# A nanobody against a fungal DUF7053 protein

A phenylalanine on one helix of a DUF7053 domain-containing protein from Nectriaceae lay at the centre of the site addressed by this nanobody. All structures and effects on binding came from computed models of the complex, not from measurement.

Target sequence: MRSQYRFFISIPIPNTLPPEIVLNFIQTYTPTLQSNPVIADFTEKPTDINGITSDPFFGPPDNTLRTFEIHEVITLAPGLRKETRWPTVFQCTPHGIRSRANATAGIVVWAEWVVRPRQDSSSAGSPIEAGNTPSTERTLGEEWELYEEVTIEANRLVMPFVSRTSNDVHREICHKVLAEAMKGYVN

Starting nanobody: EVQLVESGGGLVKPGGSLRLSCAASGFTFSNYAMAWFRQAPGKEREFVSAIYDDGSTDYADSVKGRFTISRDNAKNSLYLQMNSLRAEDTAVYYCAAGRALGRSGASIDLPVWGQGTLVTVSS

Numbering is sequential along each chain and follows no antibody scheme. That phenylalanine, target Phe161, was surrounded by binder Ala33, Ala35, Phe37, Ala96, Ile108 and Pro111. The binder's framework covered target Leu157 and Pro160, CDR2 met target Arg164, and CDR3 reached target Glu72 and Lys82. Each step mutated the reference, meaning the best binder so far.

## The loops around the central helix

For Ala35→Ile with Arg99→Ser, the model expected binding to fall sharply. Ala35 in CDR1 had rested against target Phe161, and Arg99 in CDR3 had hydrogen-bonded to the backbone of target Thr75. The variant could not be placed reliably, so crowding of the ring was only one possible cause.

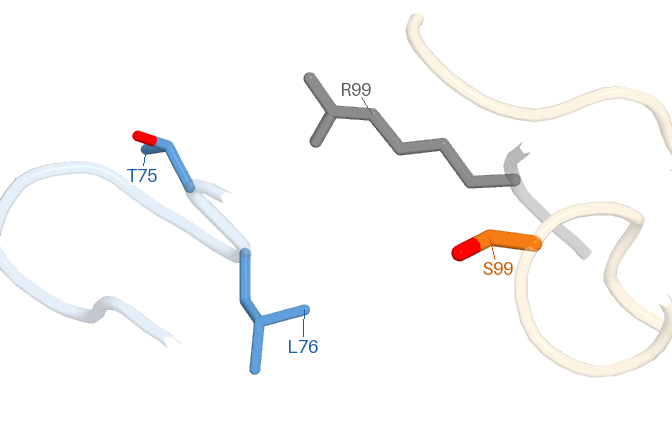
Arg99→Ser overlaid on the earlier pose near target Thr75 and Leu76, with the old side chain gray, the new orange and the target blue. Each close-up shows one of several predicted models, with close polar atoms joined by dashes; the text goes by what most predictions agree on, which may be fewer bonds.

The Gly98→Phe and Ala106→Phe mutations were predicted to reduce affinity greatly. In CDR3, Gly98 had grazed target Phe161, and Ala106 had lain loosely by target Ala103, Thr104, Ile107 and Val109. The added rings may have exceeded the available room, but no dependable complex emerged to show this.

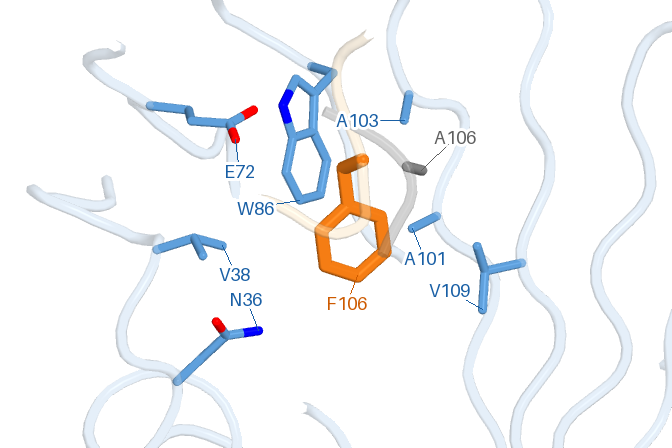
Ala106→Phe among target Trp86, Ala103 and Val109.

With Tyr52→Trp and Ser104→Ala, predicted association was disfavored relative to the reference. Tyr52 in CDR2 had lain against target Arg164 and bonded to the backbone of target Pro160, whereas Ser104 had made little contact. Both mutations removed a hydroxyl, but the uncertain pose left the cause unresolved.

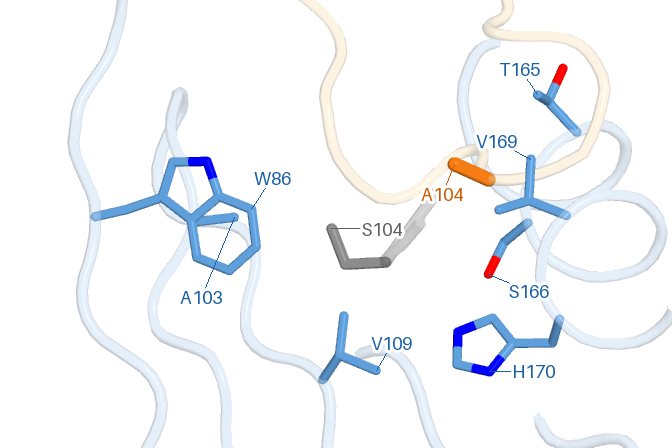
Ser104→Ala overlaid on the earlier pose near target Ser166, Val169 and His170.

For Gly102→Ser with Ala106→Leu, binding was expected to rise, and this variant became the reference. Gly102 had only brushed target Val169, whereas serine hydrogen-bonded to target Glu72. Leu106 settled against target Trp86, Ala103 and Val109, its backbone bonding to target Thr104. Better hydrophobic filling and new polar contacts plausibly outweighed the losses, which included the salt bridge from binder Asp58 to target Arg164. Neither mutation was tested alone.

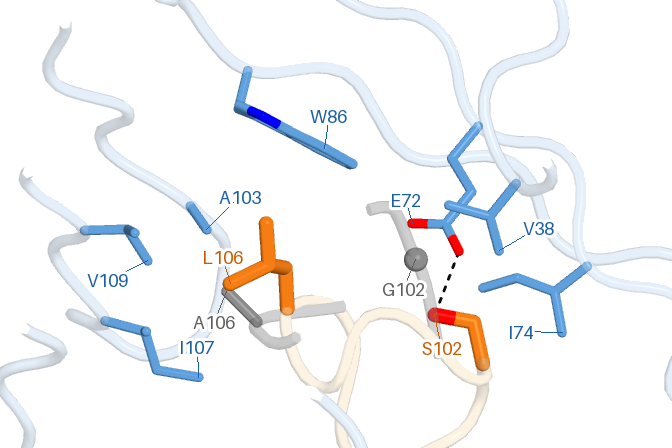
Ala106→Leu and Gly102→Ser with target Glu72, Trp86, Ala103 and Val109.

## The rim of Phe161 and the neighbouring strands

The Pro111→Tyr mutation greatly reduced predicted affinity. Proline, near the end of CDR3, had sat against target Phe161, and with tyrosine no convincing binding mode remained. A compact ring that also restrains the backbone probably suited this position.

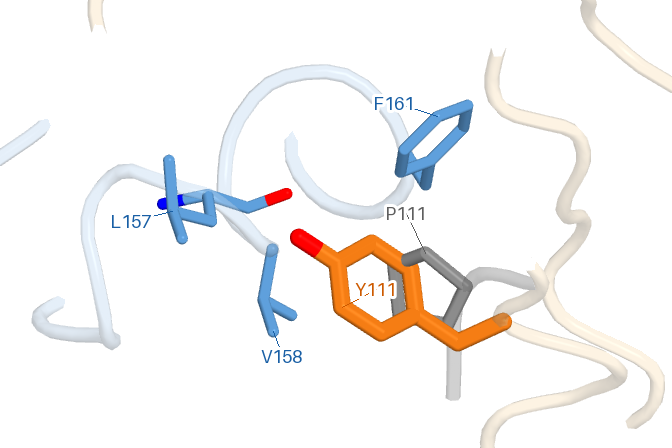
Pro111→Tyr overlaid on the earlier pose beside target Leu157, Val158 and Phe161.

For the binder carrying Ala33→Ser and Gly98→Leu, modelled association was strongly disfavored. Leu98 reached target Phe161, but Ser33 made less contact with the ring than alanine had, and binder Pro111 lost its packing there. Binder Tyr52 also gave up its bond to target Pro160. The new contact seemed to come at its neighbours' expense.

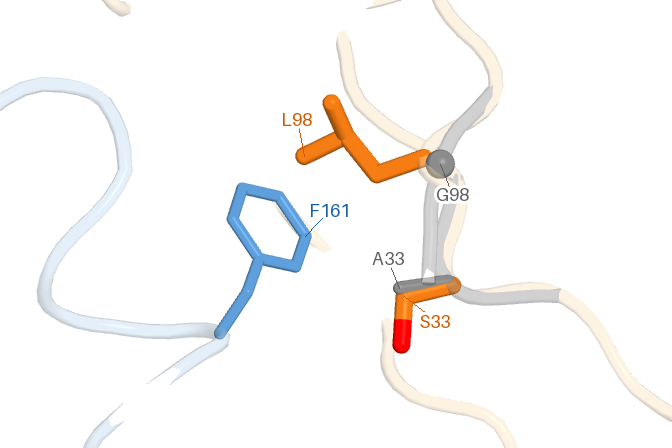
Gly98→Leu and Ala33→Ser around target Phe161, with the old binder overlaid on the new pose.

For Asp54→Glu with Ser107→Lys, the model expected a steep fall in binding. Asp54 had formed a salt bridge with target Arg164, and Ser107 had hydrogen-bonded to target Glu72 and Thr84. Although both new charges looked complementary, the complex was poorly defined, perhaps because the longer chains overshot their partners.

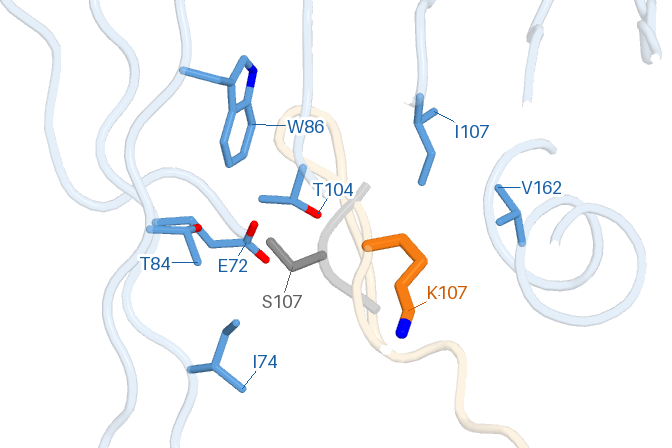
Ser107→Lys overlaid on the earlier pose near target Glu72, Ile74 and Thr84.

The Pro111→Asp mutation was predicted to weaken affinity severely. It replaced proline's nonpolar contact with target Phe161 by a carboxylate, which is costly to bury, and gave no trustworthy pose. Like the tyrosine step, this suggested a need for proline's shape or rigidity.

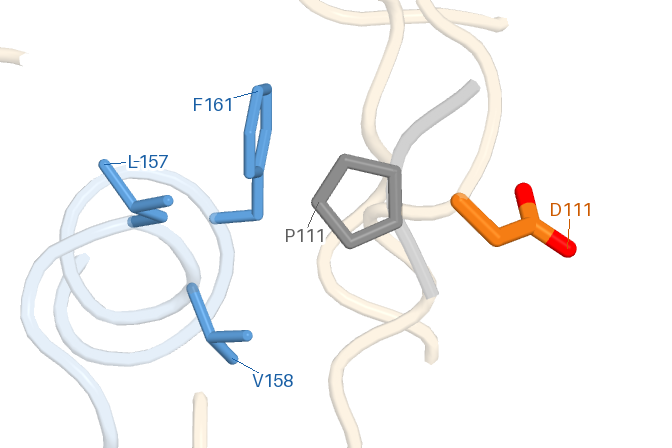
Pro111→Asp overlaid on the earlier pose beside target Leu157, Val158 and Phe161.

## CDR3 between strand and helix

With Ser102→Asn and Ser104→His, computed association was less favorable than for the reference. Asn102 lost serine's bond to target Glu72. Ser104 had touched target Val38 and bonded through its backbone to target Ser166, whereas histidine merely skimmed target Asn36 and Trp86. The larger pair apparently fitted this stretch less well.

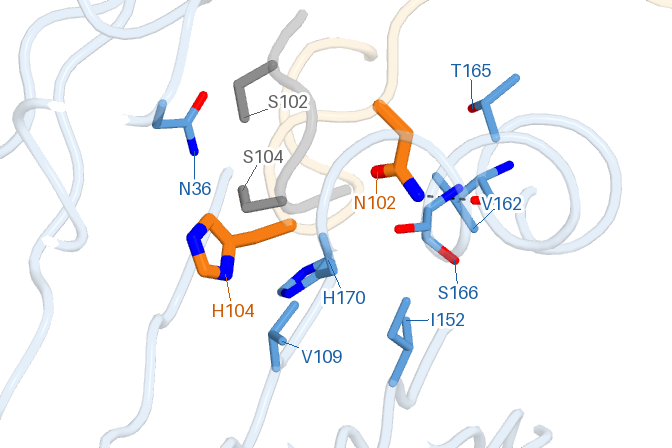
Ser104→His and Ser102→Asn near target Asn36, Thr165 and Ser166, with the old binder overlaid on the new pose.

For Ser107→Arg alone, binding was expected to drop markedly. Serine's hydrogen bonds to target Glu72 and Thr84 gave way to glancing contacts, the binder shifted, and its Ser102 also parted from Glu72. A short hydroxyl seemed to serve this acidic residue better than a long cation, consistent with the lysine variant.

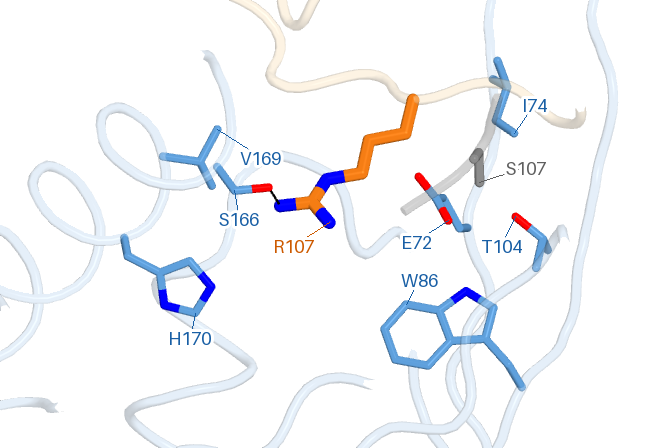
Ser107→Arg with target Glu72, Ile74 and Trp86.

The Gly98→Leu and Gly105→Ala mutations greatly lowered predicted affinity. Gly98 had bordered target Phe161, and the backbone of Gly105 had bonded to target Thr165. Replacing glycines adds bulk and restricts loop conformation, but without a reliable structure neither mutation could be singled out.

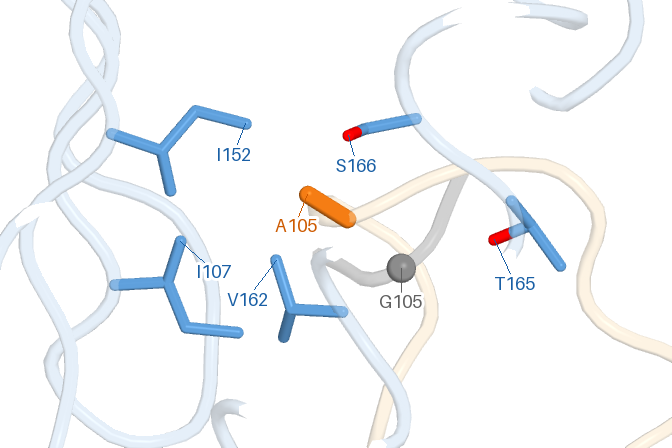
Gly105→Ala near target Val162, Thr165 and Ser166.

For the binder carrying Ala100→Pro and Pro111→Asp, predicted association was heavily disfavored. Ala100 had scarcely met target Phe161, while Pro111 had lain against it, and the variant found no settled placement. Asp111 had already been damaging alone, so this step said little about Pro100.

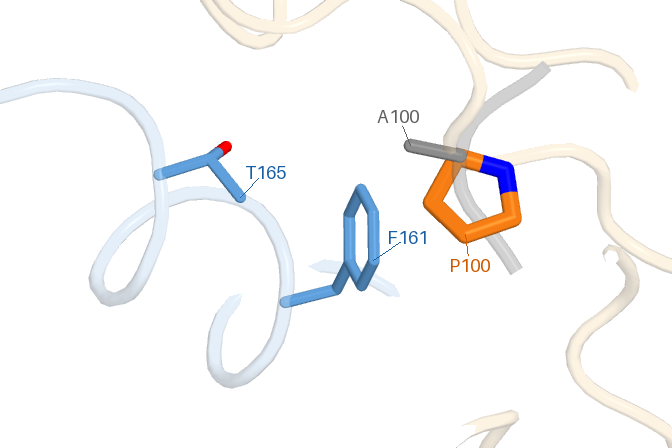
Ala100→Pro near target Phe161 and Thr165.

For Arg103→Ser, the model expected binding to fall. Arginine had lain along target Val169 and paired with target Glu172, its backbone bonding to target Thr165. Serine instead contacted target His170 and Ile173 in a shifted pose that loosened binder Leu106. The long, charged chain may have held the loop in register.

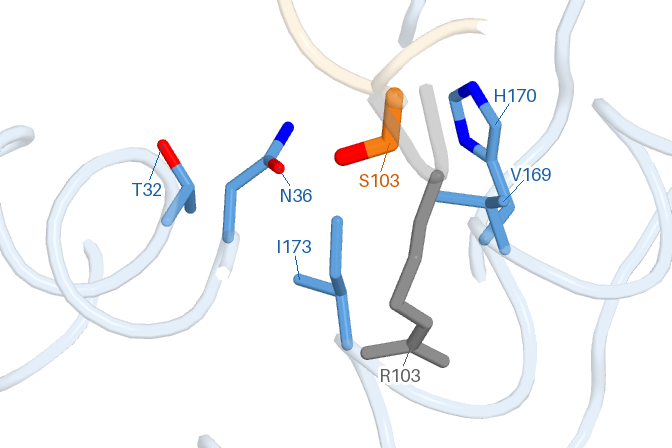
Arg103→Ser near target Val169, His170 and Ile173, with the old binder overlaid on the new pose.

## The nonpolar surfaces at Phe161, Leu76 and Val38

The Gly98→Val mutation enhanced predicted affinity and was carried forward. Valine pressed against target Phe161, which glycine had hardly reached. Binder Tyr52 gained contact with the ring while losing its bond to target Pro160, and binder Ala33 lost its packing. A small branched chain probably filled the gap, although the larger leucine and phenylalanine had been tried only alongside other mutations.

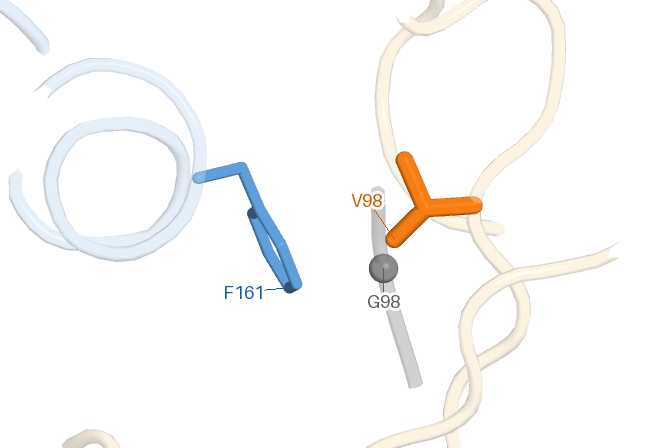
Gly98→Val beside target Phe161.

With Ala35→Ile and Gly105→Phe, modelled association was far less favorable than for the new reference. Ala35 had abutted target Phe161, and Gly105 had lain close to target Ile107, Val162 and Thr165. No credible pose resulted. Both positions may have lacked room, though neither was ever mutated alone.

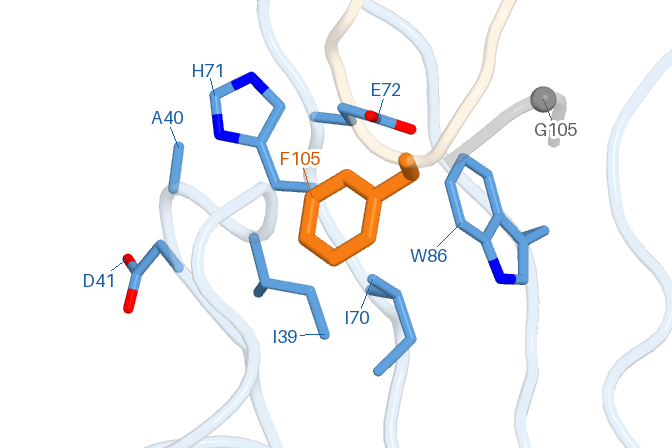
Gly105→Phe overlaid on the earlier pose near target Ile39, Glu72 and Trp86.

For Arg99→Ala with Ala100→Pro, binding was expected to rise, and both mutations entered the reference. Contact with target Leu76 passed from Arg99 to Pro100, leaving Ala99 without a consistent partner, and binder Asn31 gained a hydrogen bond to that leucine's backbone. Proline may have offered a firmer nonpolar surface, but removal of the arginine could also have contributed.

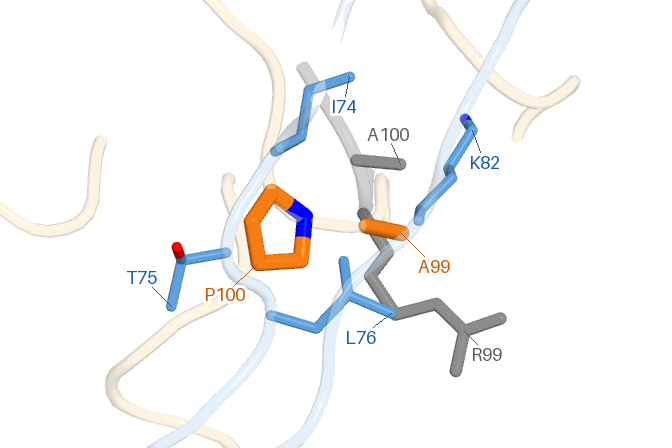
Ala100→Pro and Arg99→Ala with target Ile74, Thr75, Leu76 and Lys82.

The Tyr52→Phe and Ser104→Met mutations were predicted to reduce affinity greatly. Phe52 kept tyrosine's packing against target Phe161 and Arg164. Met104 retained contact with target Val38 and added target Val169, but forfeited the hydrogen bond that serine by then made to target Glu72. The added nonpolar contact apparently could not make up for the loss of one or both hydroxyls.

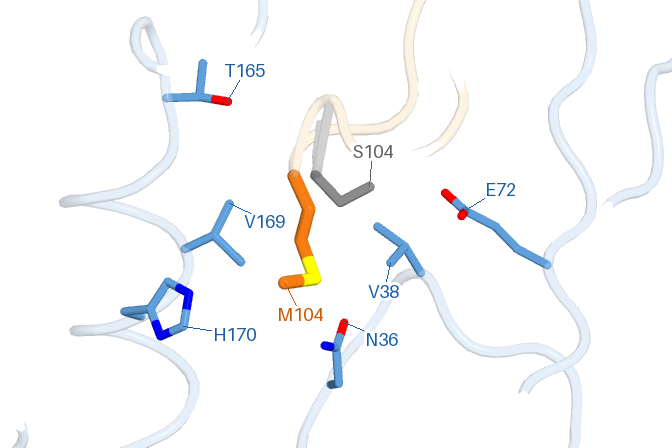
Ser104→Met among target Val38, Glu72 and Val169.

## The interface as a whole

The best design combined Gly98→Val, Arg99→Ala, Ala100→Pro, Gly102→Ser and Ala106→Leu. Its interface was modelled with confidence, and its predicted binding was far better than that of the starting nanobody.

Final nanobody: EVQLVESGGGLVKPGGSLRLSCAASGFTFSNYAMAWFRQAPGKEREFVSAIYDDGSTDYADSVKGRFTISRDNAKNSLYLQMNSLRAEDTAVYYCAAVAPLSRSGLSIDLPVWGQGTLVTVSS

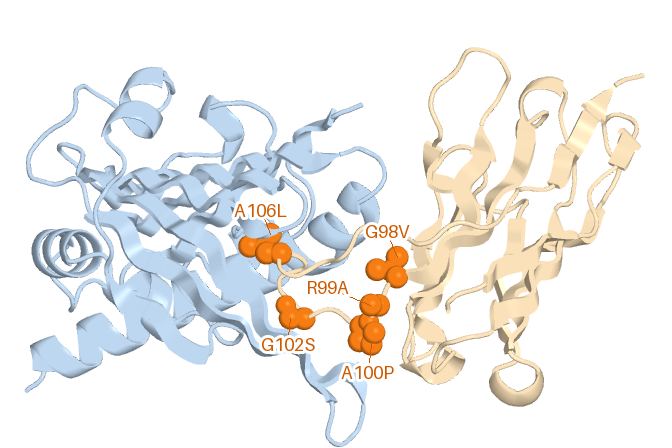
The final complex, with the target pale blue, the binder pale orange and the mutated side chains as orange spheres.

The predictions favored a close nonpolar enclosure of target Phe161, built from binder Ala35, Phe37, Tyr52, Val98 and Ile108, with proline retained at 111 and the framework covering target Leu157 and Pro160. They also favored designs with leucine at binder position 106, against target Trp86, Ala103 and Val109, and proline at 100, against target Leu76, although each arrived with a second mutation.

Around this core, the preferred binder offered short hydroxyls at 102, 104 and 107 to target Glu72. Its Asp54, Arg103 and Asp109 paired with target Arg164, Glu172 and Lys82, respectively.

The clearest things to avoid were replacing binder Pro111, placing a long cation at 107 and shortening Arg103. Paired mutations argued more tentatively against enlarging binder Ala35, Ser104 or Gly105, exchanging Tyr52, or going beyond the size of valine at 98.